# Designing a minibinder against LAMTOR5

LAMTOR5 is a small subunit of Ragulator, a lysosomal complex involved in nutrient signaling. The version here comes from a teleost fish. Its binding site spans a helix, a neighboring strand and the loop between them.

Target sequence: MESTLEQHLDDTMKNPAVVGVLCTDQQGHNLGCRGSLSDEHGGVVSVLAKQAAALTRDPTDNPTVCLESESGNILIRSHGTITVAVHKIAS

Starting binder, 93 residues: SKKPRFRIESEKGNLNKEAVKLLAKAWRYAMENEGDDDEIAERFLKENGLDLGKGKKKKDKKYLKYVKQVKKIVKTILKLVKLLRKKAKKKKN

A model of the two together, with the target as the first chain:
């Protein structure tokens, strides 16, 4: 289980545009991270994913939140009970 | 360069598009304002006509729930912006 998650984090970081990745549980606890994202982002990432889901009219919908800034883009998506945030550099 | 944007993408397309547009404004507003998150969020809502306060006793229950949800998201965005700025300051050192 841990090796599968760690493999996913490593695979995600192989994309040269990706500078950070973070996986959290439903409470925002850090399940694993790499690069620019760390424990301090867990709570905000998990809450934002839950709040975005509340804007859908269909509970089976699984929205992706994309935050674009001068520091790059942060993409947040839930996969069952795990929330994944990826930080990609701006081109 | 590119301006800050907030997007929500959905496979099924059942998003409240007006809410998404409002949150895009909130993201930019959060980048331009510093201070107490609750005060900034309330100011943003007021400037966009989403005041929970005075004048409308008989507003739809769904509307009030929506405004509260938007306020919570705006406050979460503000926290994220502060965390990103903290990270950028570390790079300067």
């Amino acid at each position: 289980m841990e090796s599968t998650l760690e493999q996913h984090l490593d695979d995600t970081m192989k994309n040269p545009a990706v500078v950070g990745v973070l996986c959290t549980d439903q409470q925002g606890h850090n399940l694993g991270c790499r690069g620019s994202l760390s424990d301090e982002h867990g709570g905000v990432v998990s809450v934002l994913a839950k709040q975005a889901a509340a804007l859908t009219r269909d509970p089976t919908d699984n929205p992706t939140v994309c935050l674009e800034s001068e520091s790059g883009n942060i993409l947040i998506r839930s996969h069952g009970t795990i929330t994944v945030a990826v930080h990609k550099i701006a081109s | 360069s590119k301006k800050p944007r907030f997007r929500i993408e959905s496979e099924k397309g059942n998003l409240n598009k007006e809410a998404v547009k409002l949150l895009a404004k909130a993201w930019r507003y959060a980048m331009e304002n510093e201070g107490d998150d609750d005060e900034i969020a309330e100011r943003f809502l007021k400037e966009n006509g989403l005041d929970l306060g005075k004048g409308k006793k008989k507003k739809d229950k769904k509307y009030l729930k929506y405004v509260k949800q938007v306020k919570k998201i705006v406050k979460t965005i503000l926290k994220l912006v502060k965390l990103l700025r903290k990270k950028a300051k570390k790079k300067k050192n």

All structures and binding changes here are computed by a model that predicts and rates each variant's interface, and none is measured. Each mutant is made from, and compared with, the best design so far, called the current lead. Replacements always refer to the binder.

## The binder's strand and third helix

What does E9A, in the binder's strand, do to binding?

Prediction: The calculation sees essentially no difference. Glu9 pairs with target Thr64 through a hydrogen bond between backbones, and alanine keeps it. The acidic side chain appears dispensable, and the starting design remains the lead.

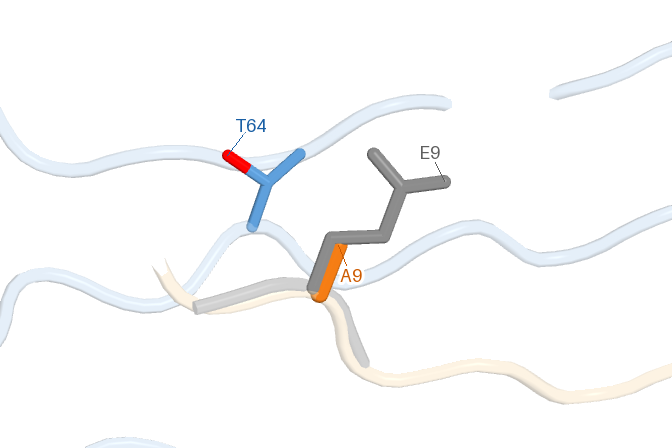
E9A beside target Thr64, with the old side chain in gray, the new one in orange and target residues in blue. Only one of the repeated predictions is pictured each time, with dashes for its possible hydrogen bonds; the discussion ignores those that don't recur across predictions.

How does P4R/L80N, which changes the strand and the third helix, compare?

Prediction: This mutant is expected to be a weaker binder and is dropped. Pro4 only grazes target Glu68, whereas Leu80 rests against target Val44 and Leu67. The model cannot place the mutant reliably, so its contacts are unknown. A polar amide on that nonpolar patch is a plausible cause, but the replacements are not tested separately.

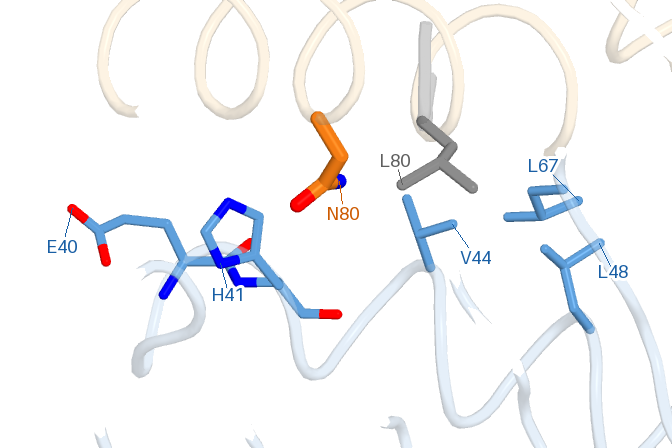
L80N among target Glu40, His41, Val44, Leu48 and Leu67.

What is the effect of F6L/D37P/L80F/K87Q?

Prediction: The mutant is neither favored nor disfavored, so the lead stands. Leu6 covers target Val65 and Leu67 as Phe6 does. Phe80 retains target Val44 and Leu67 and also reaches His41 and Ile74. Gln87 only brushes target Ser36, which Lys87 lies against, and position 37 has no stable target contact either way. Elsewhere, binder Lys12 loses its salt bridge to target Asp58, and binder Leu83 leaves His41. Positions 6 and 80 seem to accept other hydrophobic shapes, although gains and losses could be canceling.

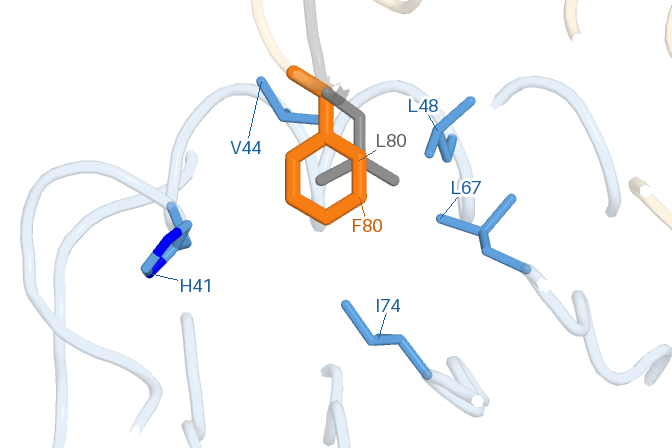
L80F with target His41, Val44, Leu48, Leu67 and Ile74.

## The binder's loop and the interface rim

How does G13N, in the loop after the strand, affect the design?

Prediction: Expected binding stays about level, and the replacement is not kept. Glycine and asparagine both make only glancing contact with target Asp61, so the added amide appears to find no partner.

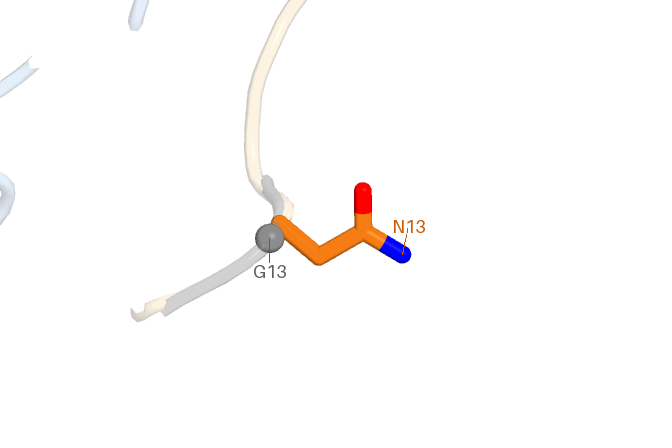
G13N, with no target residue close enough to be drawn.

What follows from K86R, near the end of the third helix?

Prediction: The calculation is indifferent, and Lys86 stays. Either positively charged side chain forms a salt bridge with target Glu40. A new contact between binder Leu23 and target Leu55 brings no evident advantage.

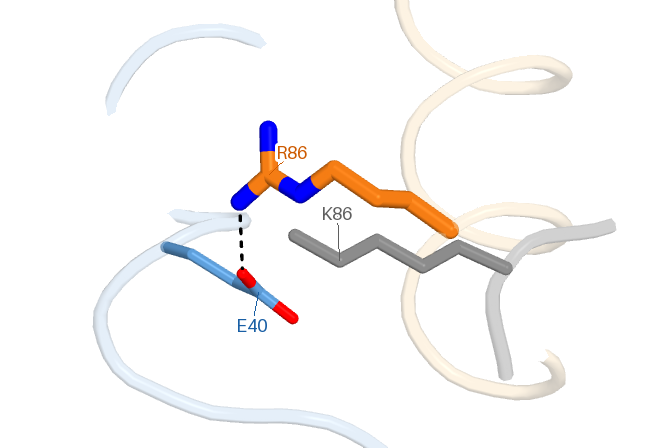
K86R beside target Glu40.

How does P4K/F6K/K12N/K79F fare?

Prediction: It is strongly disfavored by the calculation and is discarded. In the lead, Phe6 sits against target Val65 and Leu67, while Lys12 forms a salt bridge with target Asp58 and a hydrogen bond with Thr60. Pro4 and Lys79 hardly meet the target. The mutant has no dependable modeled arrangement. Burying a charge at position 6 could be costly, as could shortening Lys12, but neither can be singled out.

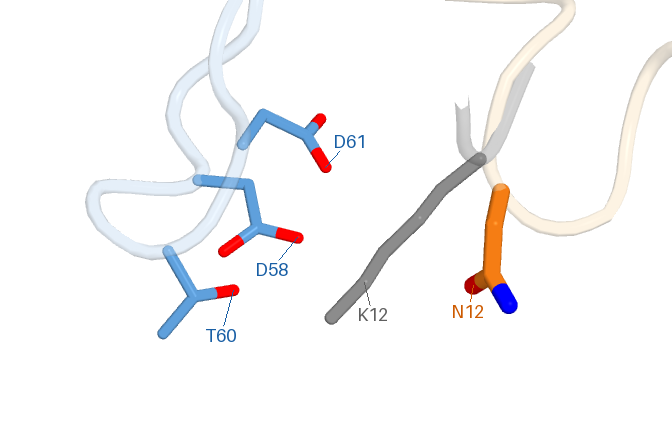
K12N near target Asp58, Thr60 and Asp61.

What happens with the loop replacement N14S?

Prediction: The mutant is expected to be a stronger binder and becomes the current lead. Asn14 makes a backbone hydrogen bond with target Arg57 and touches Asp58. Ser14 keeps these, adds hydrogen bonds to the backbone of both residues, and bonds to target Asp61. The backbone of binder Gly13 now also bonds to Asp61, and binder Ser10 meets target Pro63, although the Lys12 salt bridge is lost. A short hydroxyl side chain probably lets the two loops fit together more closely.

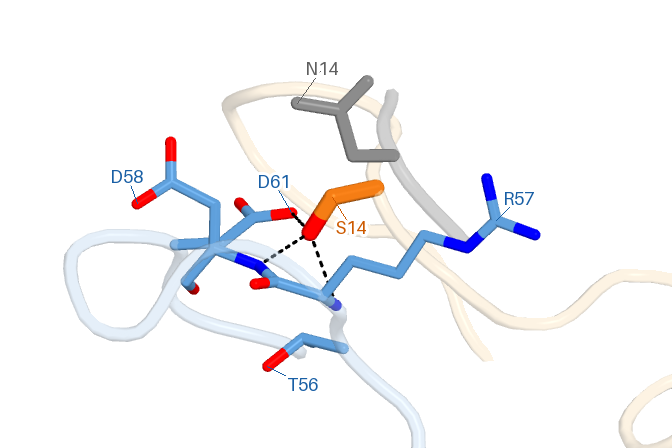
N14S with target Thr56, Arg57, Asp58 and Asp61.

What does L15Y do at the adjacent position?

Prediction: No appreciable change is calculated, and Leu15 is retained. Leucine touches target Leu55 and Thr56, but tyrosine keeps only Thr56. Binder Ala19 also loses Leu55, while binder Ile8 gains target Pro63 and Lys12 trades its Thr60 packing for the Asp58 salt bridge. The larger ring seems to redistribute contacts without net benefit.

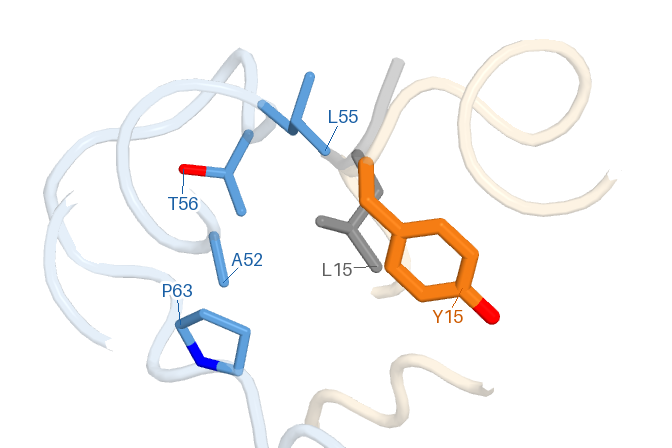
L15Y among target Ala52, Leu55, Thr56 and Pro63.

## Along the target's helix and loop

How does N16H/L80D, in the loop and third helix, compare with the current lead?

Prediction: A much weaker binder is expected, and the mutant is set aside. In the lead, Asn16 bonds to target Leu55 through the backbone and Leu80 covers target Val44 and Leu67. The mutant's placement is too uncertain to assign contacts. A carboxylate is expensive to bury against hydrocarbon, so Asp80 is a likely culprit. This echoes the Asn80 mutant, though His16 may contribute.

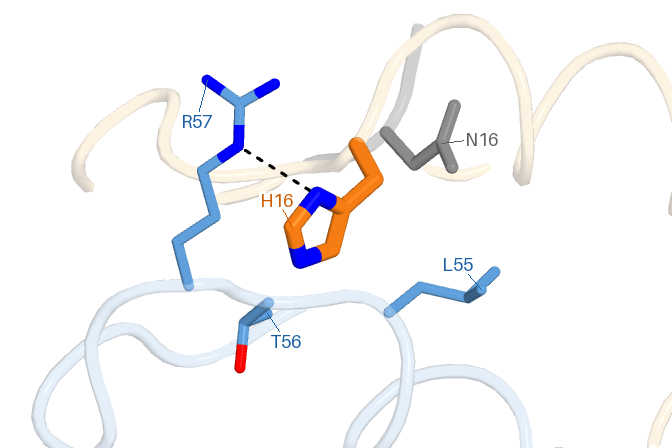
N16H beside target Leu55, Thr56 and Arg57.

What is the result of R5K/S14T, in the strand and loop?

Prediction: The mutant is rated about even with the current lead, which stays. Lys5 preserves the backbone pairing and packing of Arg5 with target Glu68. Thr14 reproduces the serine's network with target Arg57, Asp58 and Asp61, supporting the idea that a small hydroxyl residue suits this spot. Peripheral shifts include a new backbone bond from binder Glu11 to target Asn62.

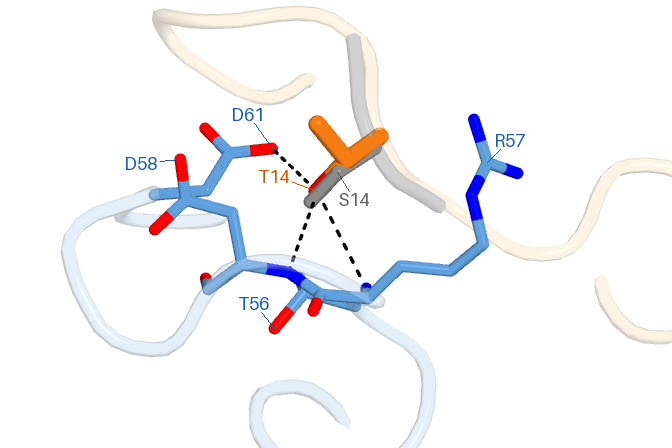
S14T with target Thr56, Arg57, Asp58 and Asp61.

How does G13Y/I73L, in the loop and third helix, turn out?

Prediction: The calculation disfavors it, and it is not adopted. Tyr13 lacks the backbone hydrogen bond that Gly13 now makes with target Asp61. Leu73 touches target Gln51 as isoleucine does, but binder Thr76 loses its hydrogen bond to that residue. The bulky ring may disturb the closely fitted loop. Asparagine was tolerated at position 13 only before the Asp61 bond formed, and the two replacements here remain confounded.

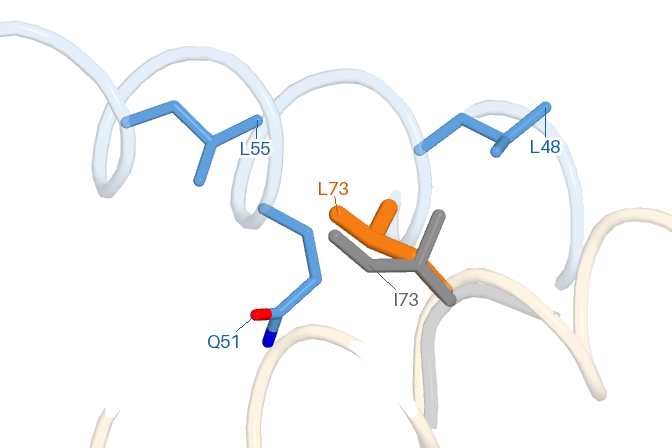
I73L near target Leu48, Gln51 and Leu55.

What does P4A/N16D/Q69I/L84E, spread across the strand, loop and third helix, do?

Prediction: It is strongly favored by the calculation, and all four replacements enter the current lead. Binder Gln69 only skims target Gln51 and Ala54, whereas Ile69 settles against both and against Leu55. Glu84 exchanges leucine's contact with target Ile74 for a hydrogen bond to His41. Ala4 remains marginal at target Glu68, and Asp16 keeps the backbone bond to Leu55. Elsewhere, binder Phe6 and Lys72 gain target Leu48 and Val47, respectively, while Thr76 loses its bond to Gln51. Better nonpolar coverage of the helix and a polar partner for histidine could both help, but the gain belongs to the set.

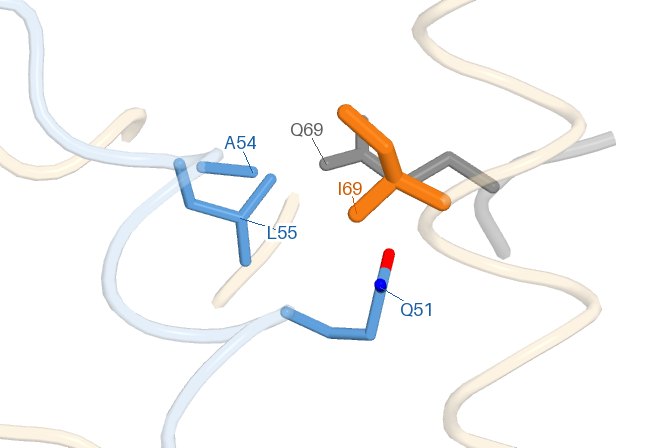
Q69I against target Gln51, Ala54 and Leu55.

## Around the paired strands and beyond

What is the effect of K3Y/I77L, just before the strand and in the third helix?

Prediction: Stronger binding is expected, and the pair is carried forward into the current lead. Lys3 scarcely reaches target Glu68, but Tyr3 lies against it and forms a hydrogen bond. Binder Ile77 only brushes target Leu48, while Leu77 contacts both Leu48 and Leu67, apparently filling the space between helix and strand. Binder Ile8 gains target Pro63, though Phe6 loses Leu48 and Leu83 loses His41. Either replacement could account for the improvement.

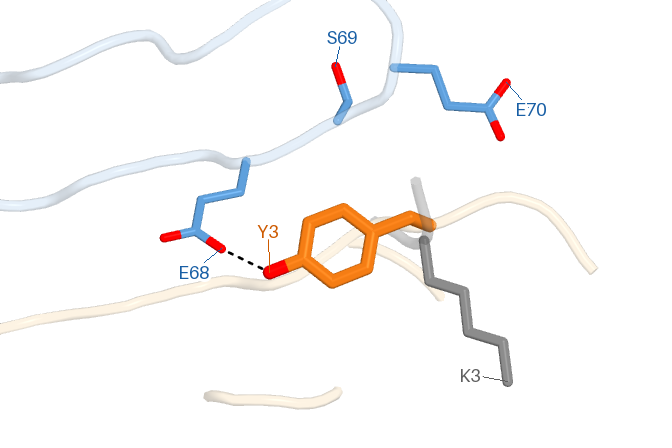
K3Y beside target Glu68, Ser69 and Glu70.

How does R28K/K46E, in the binder's first and second helices, fare?

Prediction: Expected binding is practically unchanged, and so is the lead. Neither position has a persistent target contact before or after, which probably explains why even a charge reversal goes unnoticed.

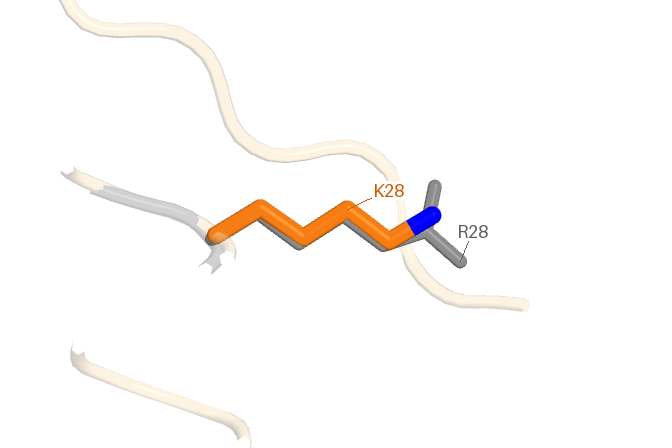
R28K, with no target residue near enough to be shown.

What comes of F6Y/R7H/I8V/D16F, in the strand and loop?

Prediction: This mutant is disfavored, leaving the current lead in place. Tyr6 still touches target Val65 and Leu67. His7 retains backbone pairing with target Cys66 but loses arginine's packing there and its salt bridge to Glu68. Val8 keeps target Val65 without reaching Ala52 or Pro63 as isoleucine does. Phe16 preserves the backbone bond to target Leu55 and adds contact with Arg57, while binder Ala19 loses Leu55. The losses at positions 7 and 8 offer a reasonable explanation, though neither is isolated.

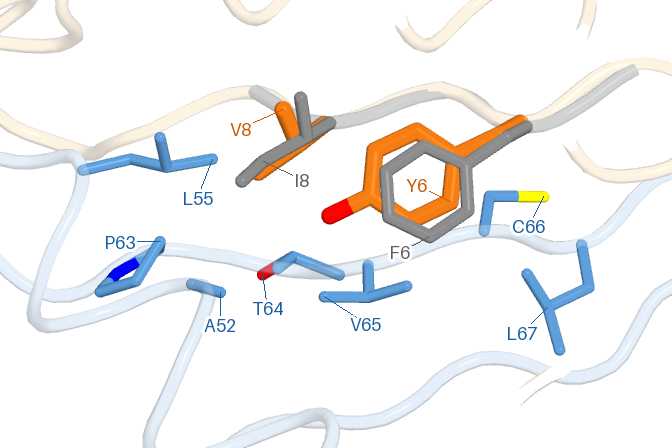
F6Y and I8V with target Ala52, Leu55 and Pro63 through Leu67.

What does K12G/A26G, in the loop and first helix, do to binding?

Prediction: The mutant is expected to bind more weakly and is not kept. Gly12 retains a backbone bond to target Asp61 but gives up lysine's hydrogen bond to Thr60 and its packing against both residues. Binder Gly13 loses its Asp61 bond, and Ile8 loses target Pro63 and Val65. Position 26 has no lasting target contact, but glycine can destabilize a helix, so either replacement may loosen the fit.

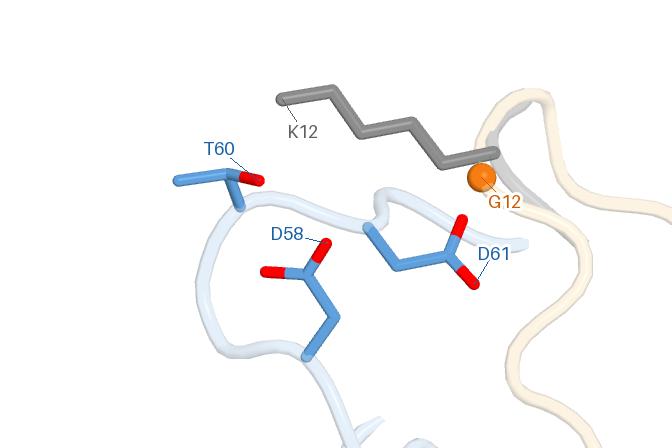
K12G near target Asp58, Thr60 and Asp61.

## What the LAMTOR5 surface asks of a binder

The best design overall carries K3Y/P4A/N14S/N16D/Q69I/I77L/L84E. It is expected to be a much stronger binder than the start, and its interface is modeled with confidence.

Final sequence: SKYARFRIESEKGSLDKEAVKLLAKAWRYAMENEGDDDEIAERFLKENGLDLGKGKKKKDKKYLKYVKIVKKIVKTLLKLVKLERKKAKKKKN

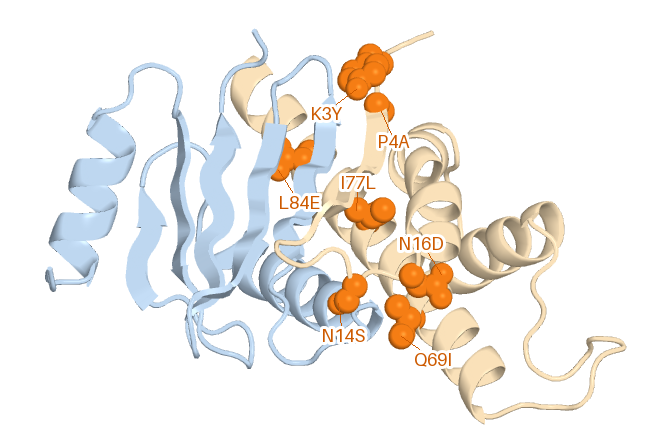
The final complex, with the target in pale blue, the binder in pale orange and side chains that differ from the start as orange spheres.

The predictions favor a binder strand whose positions 5, 7 and 9 pair through the backbone with target Glu68, Cys66 and Thr64. Side chains appear less constrained at 5 and 9. The preferred design has arginine at 7 and tyrosine at 3 to engage Glu68, with hydrophobic residues at 6 and 8 covering target Val65 and its neighbors.

In the binder's loop, the calculation favors serine or threonine at 14 to bond with target Arg57, Asp58 and Asp61. This is the only gain traced to a single replacement. Lys12 and Gly13 are worth keeping alongside it.

Along the binder's third helix, the favored pattern is hydrophobic side chains at 69, 77 and 80, facing target Leu55, Leu48, Leu67 and Val44, with glutamate at 84 to bond with His41.

The predictions caution against polar or charged residues at 80, lysine at 6, shorter side chains at 7, 8 or 12, a bulky ring at 13 and glycine at 26. Each warning comes from mutants with several replacements, so each remains an inference.